# Editing a minibinder against flagellar FliJ

The starting design is a 70-residue minibinder that lays two helices against a largely helical surface of its target, the flagellar protein FliJ from Desulfuribacillus.

Starting design: MSERERRILELLARISKDQREVEDELRELKASRDAGSARARRAIEDLRTRIRFFSELKKALRAELREVRA

Target: MKPFQYQYQKILDLKSKEVDYAKAEYAKSLKELENAELLLQKYKAEEETIQRELASNTSSSTHKICNYYQYFMKLKNMKENQTLQVQEKEKLMSTKQKELTLAFKEEKKWMKLKELQESEYNAEQTKNEQNTLDEISIQRFLMKKKL

Computed backbone of the complex, before any changes:
Amino acid sequence: MKPFQYQYQKILDLKSKEVDYAKAEYAKSLKELENAELLLQKYKAEEETIQRELASNTSSSTHKICNYYQYFMKLKNMKENQTLQVQEKEKLMSTKQKELTLAFKEEKKWMKLKELQESEYNAEQTKNEQNTLDEISIQRFLMKKKL
Amino acid sequence: MSERERRILELLARISKDQREVEDELRELKASRDAGSARARRAIEDLRTRIRFFSELKKALRAELREVRA
């Protein structure tokens, strides 16, 4: 009577480690995307603040108006650059998600094989145990007929 | 013409040039195959916001110009 031992357990363990790694990479990519989006929203909010300040001023010097224009153009450039960063982080996240899906799929294949082999092993052990019990019953019946 | 008036006119011309470039970009984006996408709609709204800001800057400069010429 031996416990089930899976021939490919080391491979399954490797695939599980690859899943754990892919999970960590995906989580990291989600956080990076979130941070990039927060910074973009910060630039948009500052842009709205400048617009409110300009709209509320009824009298402004040419120098002050020029400063508003220059700062607005700086924010425009920062928003454009950050929009590209968000797009790059979205691509990275999509890649990491695909890698995680593939890692899960590979682990599942090896887990399914293990489950099938374990089921077959357990069925064989049950059959062998029943055959042994039947032999014992037959032997006991035959011994009773001998006097 | 005063130096102050000259600076106002130069800034108006610069802002008007920038505004026309944004208006051209908006027209191209609206004509694109992707114009209905969520990304394109966000870009269109950003361009419209820039045009409004330029219009407010020019309104303030025109008010300054009227004061200088009075």

The binder's first helix gathers Leu11, Arg14, Ile15 and Asp18 around target Tyr69. Its second helix runs from charged target residues such as Lys76, past Phe72, to Leu54 and Ile65. All structures and binding outcomes here are computed rather than measured. Each mutant is made from, and compared with, the best design so far, called the parent sequence.

## Glu56 to Leu

Does this second-helix edit improve binding?

Prediction: Yes. Glutamate rests against target Leu54, while leucine also reaches Ala55. The added nonpolar contact may help, at least in this sequence. Leu56 is carried forward.

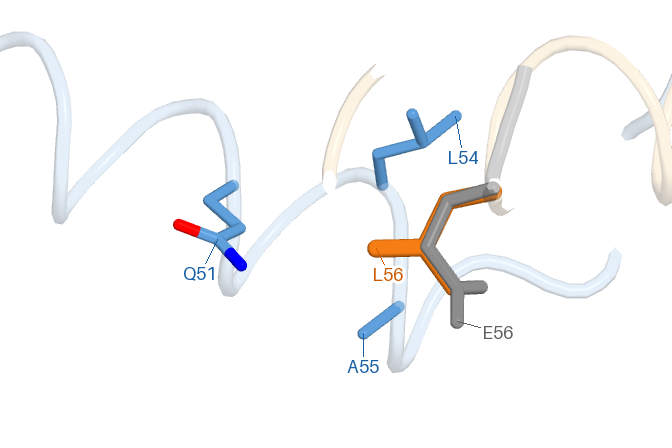
Glu56 to Leu, with the old side chain gray, the new one orange, and target Gln51, Leu54 and Ala55 blue. In every panel, a dashed line is a polar contact in that particular model; the discussion ignores those that don't recur across predictions.

## Arg4 to Leu, Leu11 to Phe, Leu57 to Met

Is this combination neutral for binding?

Prediction: Yes, neutral. Position 4 still only grazes target Thr62. Phe11 and Met57 keep their predecessors' partners and add target Ile65, while binder Arg14 leaves target Tyr69. These hydrophobic replacements are tolerated together, but are not kept.

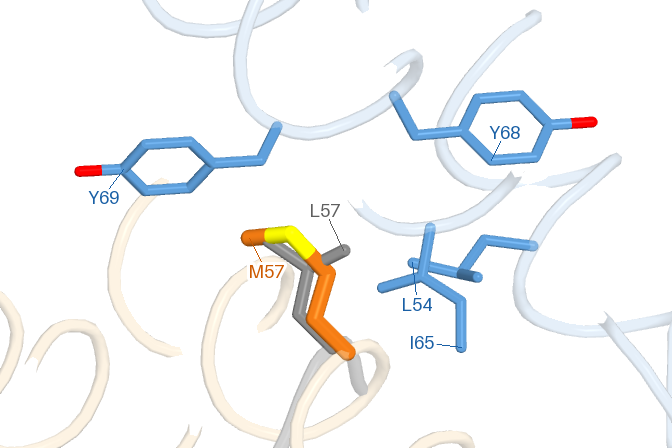
Leu57 to Met beside target Leu54, Ile65, Tyr68 and Tyr69.

## Glu67 to Phe

What is your verdict: tighter, looser or the same binding?

Prediction: The same. Near the end of the second helix, neither side chain makes lasting contact with FliJ, which probably explains the indifference. Glu67 stays.

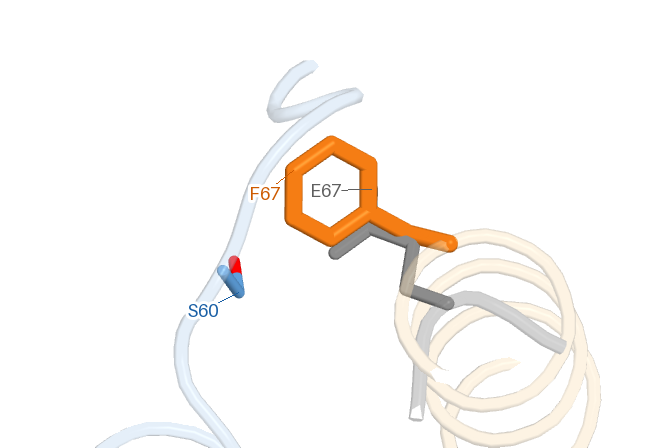
Glu67 to Phe, shown with target Ser60.

## Arg14 to Lys

Is this mutant expected to improve on the parent sequence?

Prediction: No, it is roughly equal. Both long, positive side chains lie against target Tyr69 and seem interchangeable, although binder Leu11 loses touch with that ring. Arg14 stays.

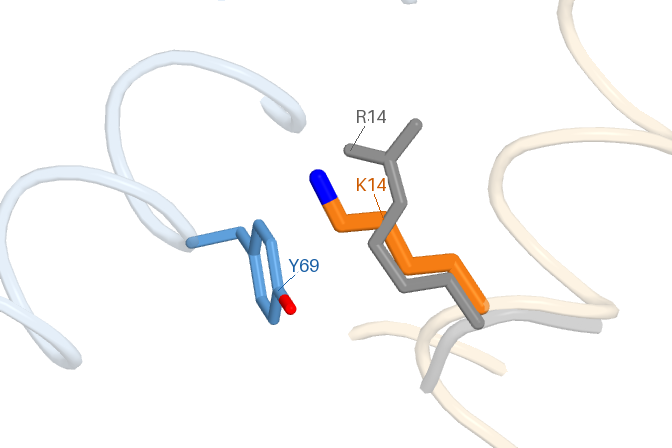
Arg14 to Lys beside target Tyr69.

## Phe54 to Ile

Does isoleucine at this second-helix position improve binding?

Prediction: No, it makes binding much worse. Phenylalanine nestles among target Tyr69, Phe72 and Met73, whereas isoleucine finds no stable partner. Though also hydrophobic, the shorter, branched side chain probably lacks the ring's reach. Phe54 stays.

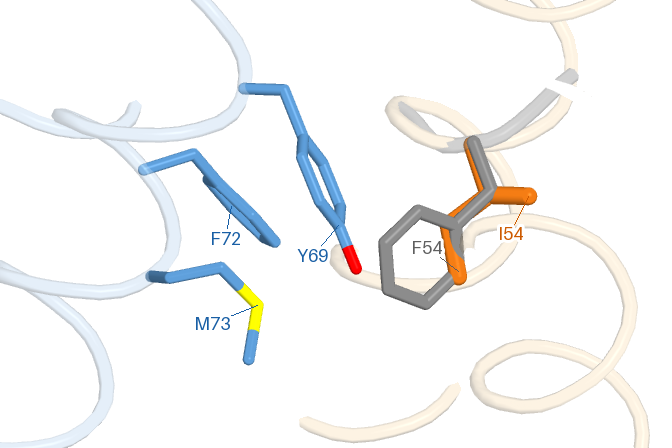
Phe54 to Ile with target Tyr69, Phe72 and Met73.

## Arg50 to Glu

Is this charge reversal in the second helix neutral for binding?

Prediction: No, it is beneficial. Arginine pairs with target Glu80 but lies against the similarly positive Lys76. Glutamate forms salt bridges with target Lys76 and Lys79, taking the latter over from binder Asp46. Matching these lysines appears to outweigh the nearby negative charge of target Glu47. Glu50 joins the parent sequence.

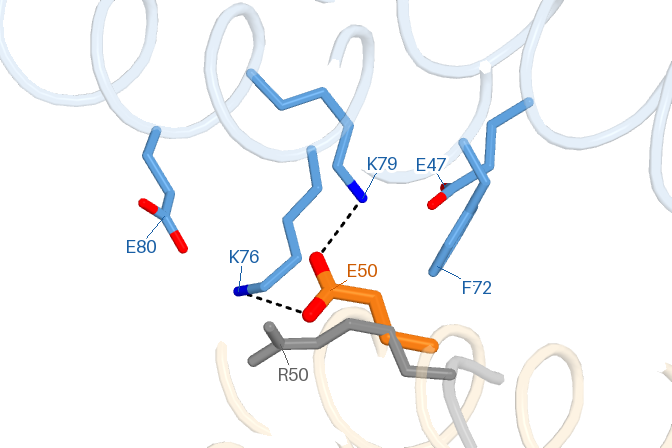
Arg50 to Glu among target Glu47, Phe72, Lys76, Lys79 and Glu80.

## Leu57 to Gln

Does this edit give tighter, looser or unchanged binding?

Prediction: Far looser. From the second helix, leucine touches target Leu54 and Tyr69; with glutamine, the binder cannot be placed reliably. A polar amide is probably costly to bury in this nonpolar patch. Leu57 stays.

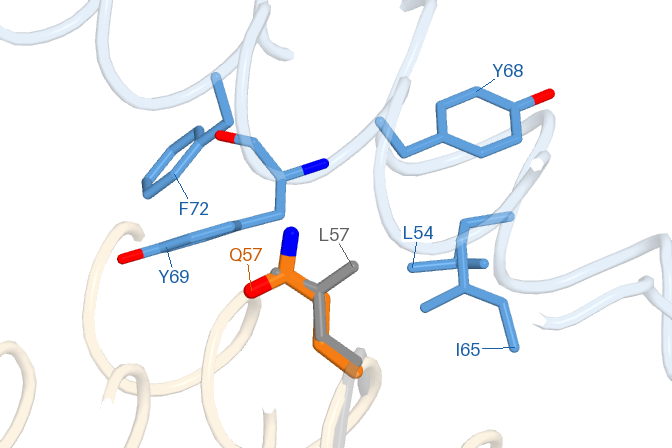
Leu57 to Gln, overlaid on the parent's pose, with target Leu54, Ile65, Tyr68, Tyr69 and Phe72.

## Arg4 to Glu

Would you expect this mutant to beat the parent sequence?

Prediction: No, they are about level. Glutamate turns a glancing contact with target Thr62 into a hydrogen bond. At the start of the first helix, competition from water may leave that bond worth little. Arg4 stays.

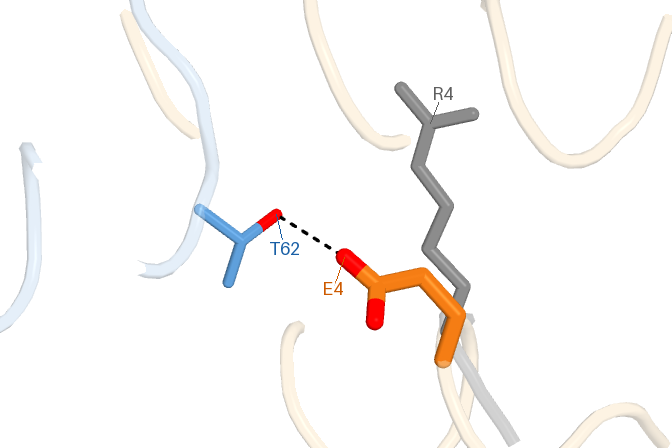
Arg4 to Glu beside target Thr62.

## Arg7 to Gln

Does this first-helix edit strengthen binding?

Prediction: No, it is roughly neutral. Glutamine gives up arginine's contact with target Thr62. Perhaps in compensation, binder Leu11 and Glu64 meet target Tyr69 and Ser61, respectively. The parent sequence is unchanged.

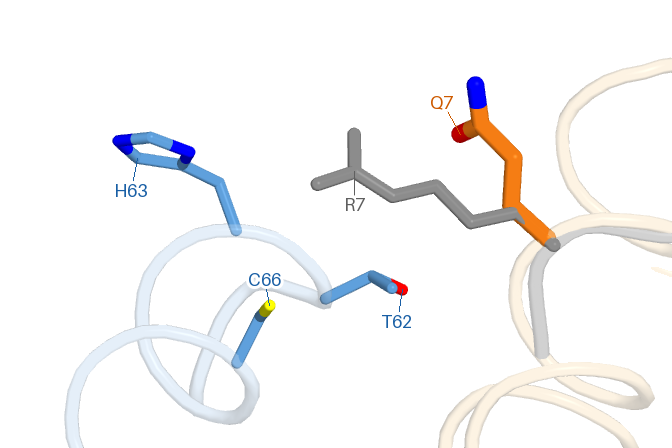
Arg7 to Gln with target Thr62, His63 and Cys66.

## Leu56 to Thr

Is this edit neutral as far as binding goes?

Prediction: Yes. Leucine now spans target Gln51, Leu54 and Ala55, while the smaller threonine reaches only Leu54. The wider contact seems dispensable in this parent sequence, which nonetheless keeps Leu56.

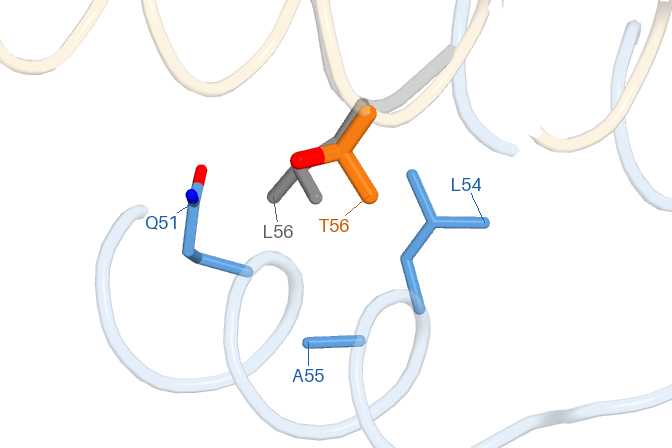
Leu56 to Thr beside target Gln51, Leu54 and Ala55.

## Asp18 to Trp, Glu25 to Tyr, Glu50 to Asp

What is your verdict on these together: tighter, looser or the same?

Prediction: Much looser, with no dependable model of the complex. Tryptophan may disrupt Asp18's hydrogen bond to target Tyr69, and aspartate may fall short of the target lysines that Glu50 reaches. Tyr25 removes a negative charge near target Glu80. No single edit can be blamed, and none is kept.

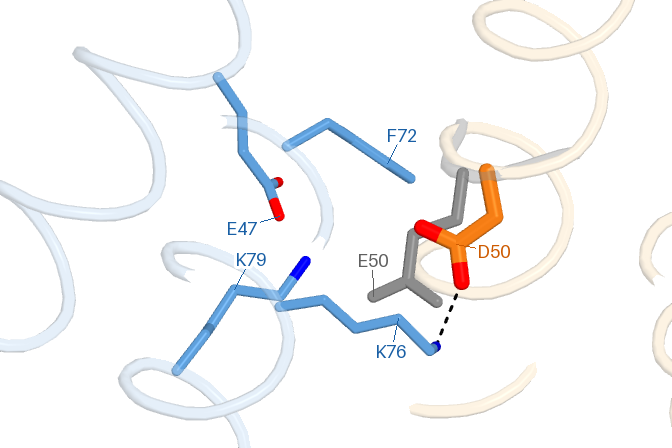
Glu50 to Asp with target Glu47, Phe72, Lys76 and Lys79.

## Glu50 to Leu, Phe53 to Tyr, Leu57 to Tyr

Do these second-helix edits improve on the parent sequence?

Prediction: No, they are a large step backward, and the binder's placement becomes uncertain. Leucine cannot form Glu50's salt bridges, and the tyrosines may crowd the patch around target Leu54 with bulk and hydroxyl groups. Their effects cannot be separated, and all are dropped.

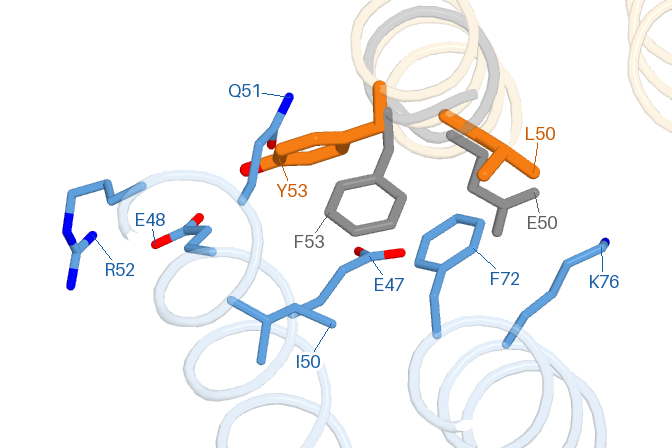
Glu50 to Leu and Phe53 to Tyr, overlaid on the parent's pose, with target residues including Glu47, Ile50, Gln51, Phe72 and Lys76.

## Phe53 to Ala

Does alanine here improve binding?

Prediction: No, it is roughly neutral. Alanine loses target Ile50 and Leu54 but still touches Gln51 and Phe72, while binder Thr49 gains a backbone hydrogen bond to target Gln51. Unlike its binder neighbor Phe54, this ring appears dispensable. The parent sequence stands.

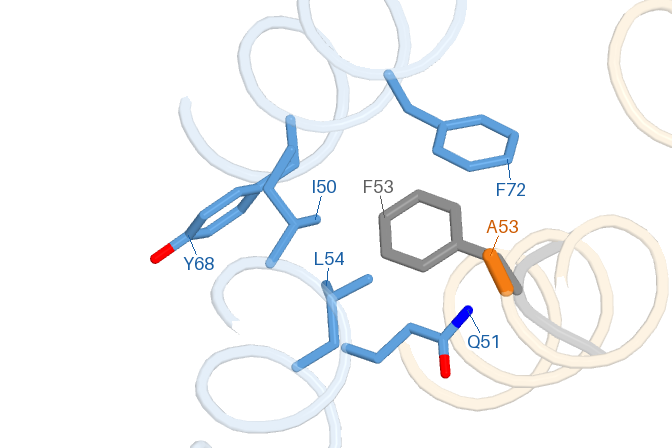
Phe53 to Ala with target Ile50, Gln51, Leu54, Tyr68 and Phe72.

## Asp46 to Thr, Glu50 to Leu, Ala60 to Val

Is this set of second-helix edits neutral?

Prediction: No, it is strongly detrimental. Thr46 and Leu50 both touch target Lys76, and Val60 keeps alanine's contact with target Ile65. However, the salt bridges to target Lys44, Lys76 and Lys79 disappear. Lost charge pairing is a plausible cause, though no edit is isolated. None is kept.

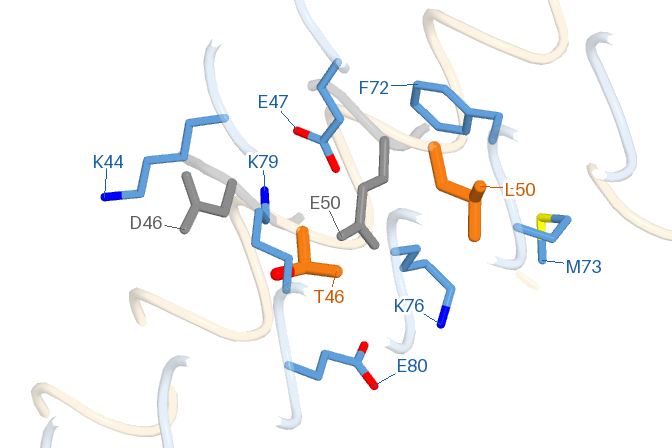
Glu50 to Leu and Asp46 to Thr with target residues including Lys44, Phe72, Met73, Lys76 and Lys79.

## Leu56 to Glu

With glutamate restored, is binding tighter, looser or the same?

Prediction: The same. Glutamate loses target Gln51 and Ala55 and merely brushes Leu54, while binder Leu11 and Phe54 regain target Tyr69. Leucine's earlier advantage does not show now that Glu50 is present, and the contacts do not clearly say why. Leu56 stays.

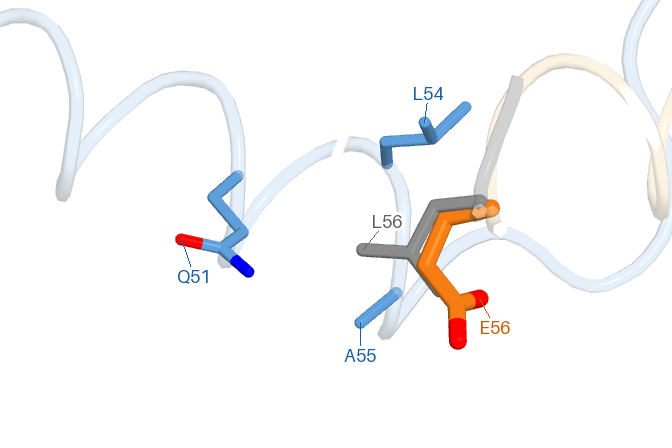
Leu56 to Glu beside target Gln51, Leu54 and Ala55.

## Arg7 to Gln, Phe53 to Ile, Glu64 to Arg

Would you expect this mutant to improve on the parent sequence?

Prediction: Yes, it is an improvement. Ile53 keeps target Gln51 and Phe72, trading Ile50 and Leu54 for Glu47. Gln7 lets go of target Thr62, and position 64 still only skims FliJ. Since Gln7 alone is neutral, the gain presumably involves the other edits or the combination; the contacts do not settle which. All three are kept.

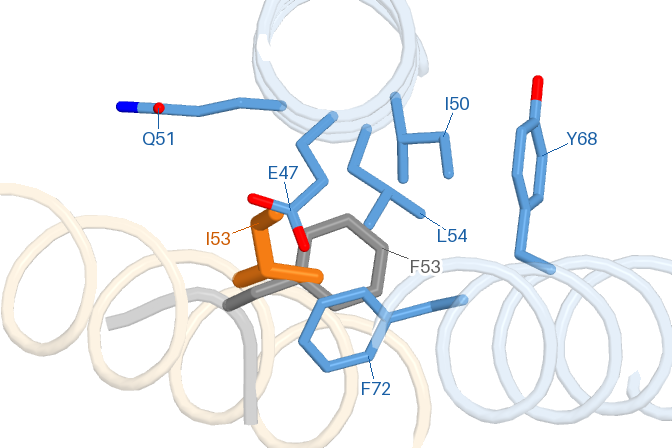
Phe53 to Ile with target Glu47, Ile50, Gln51, Leu54, Tyr68 and Phe72.

## What FliJ wants from a binder

The best design carries Gln7, Glu50, Ile53, Leu56 and Arg64. Its interface is modelled with confidence, and it is predicted to bind far better than the starting design.

Final design: MSERERQILELLARISKDQREVEDELRELKASRDAGSARARRAIEDLRTEIRIFSLLKKALRARLREVRA

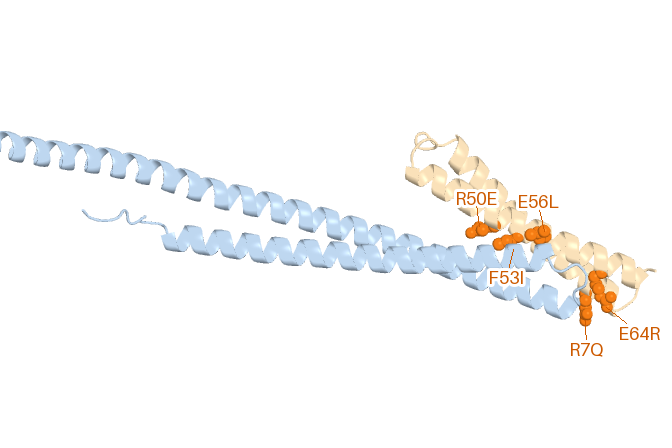
The final complex, with FliJ pale blue, the binder pale orange, and side chains that differ from the start as orange spheres.

The predictions favor a hydrophobic center, with binder Phe54 against target Phe72 and Met73, and Leu57 against target Leu54, Tyr68 and Tyr69. Binder Leu11, Ile15 and Asp18 also surround target Tyr69, while binder Ala60 and Leu61 cover target Ile65, though none of these is tested alone.

Beside that center, they favor glutamate at binder position 50, facing target Lys76 and Lys79, with binder Asp46 pairing with target Lys44. Binder positions 53 and 56 are more forgiving, and single edits at 4, 7, 14 and 67 change little. The predictions argue against trading the binder's ring at 54 for a shorter branched side chain, making 57 polar, or combining edits that strip away the acids facing the target's lysines.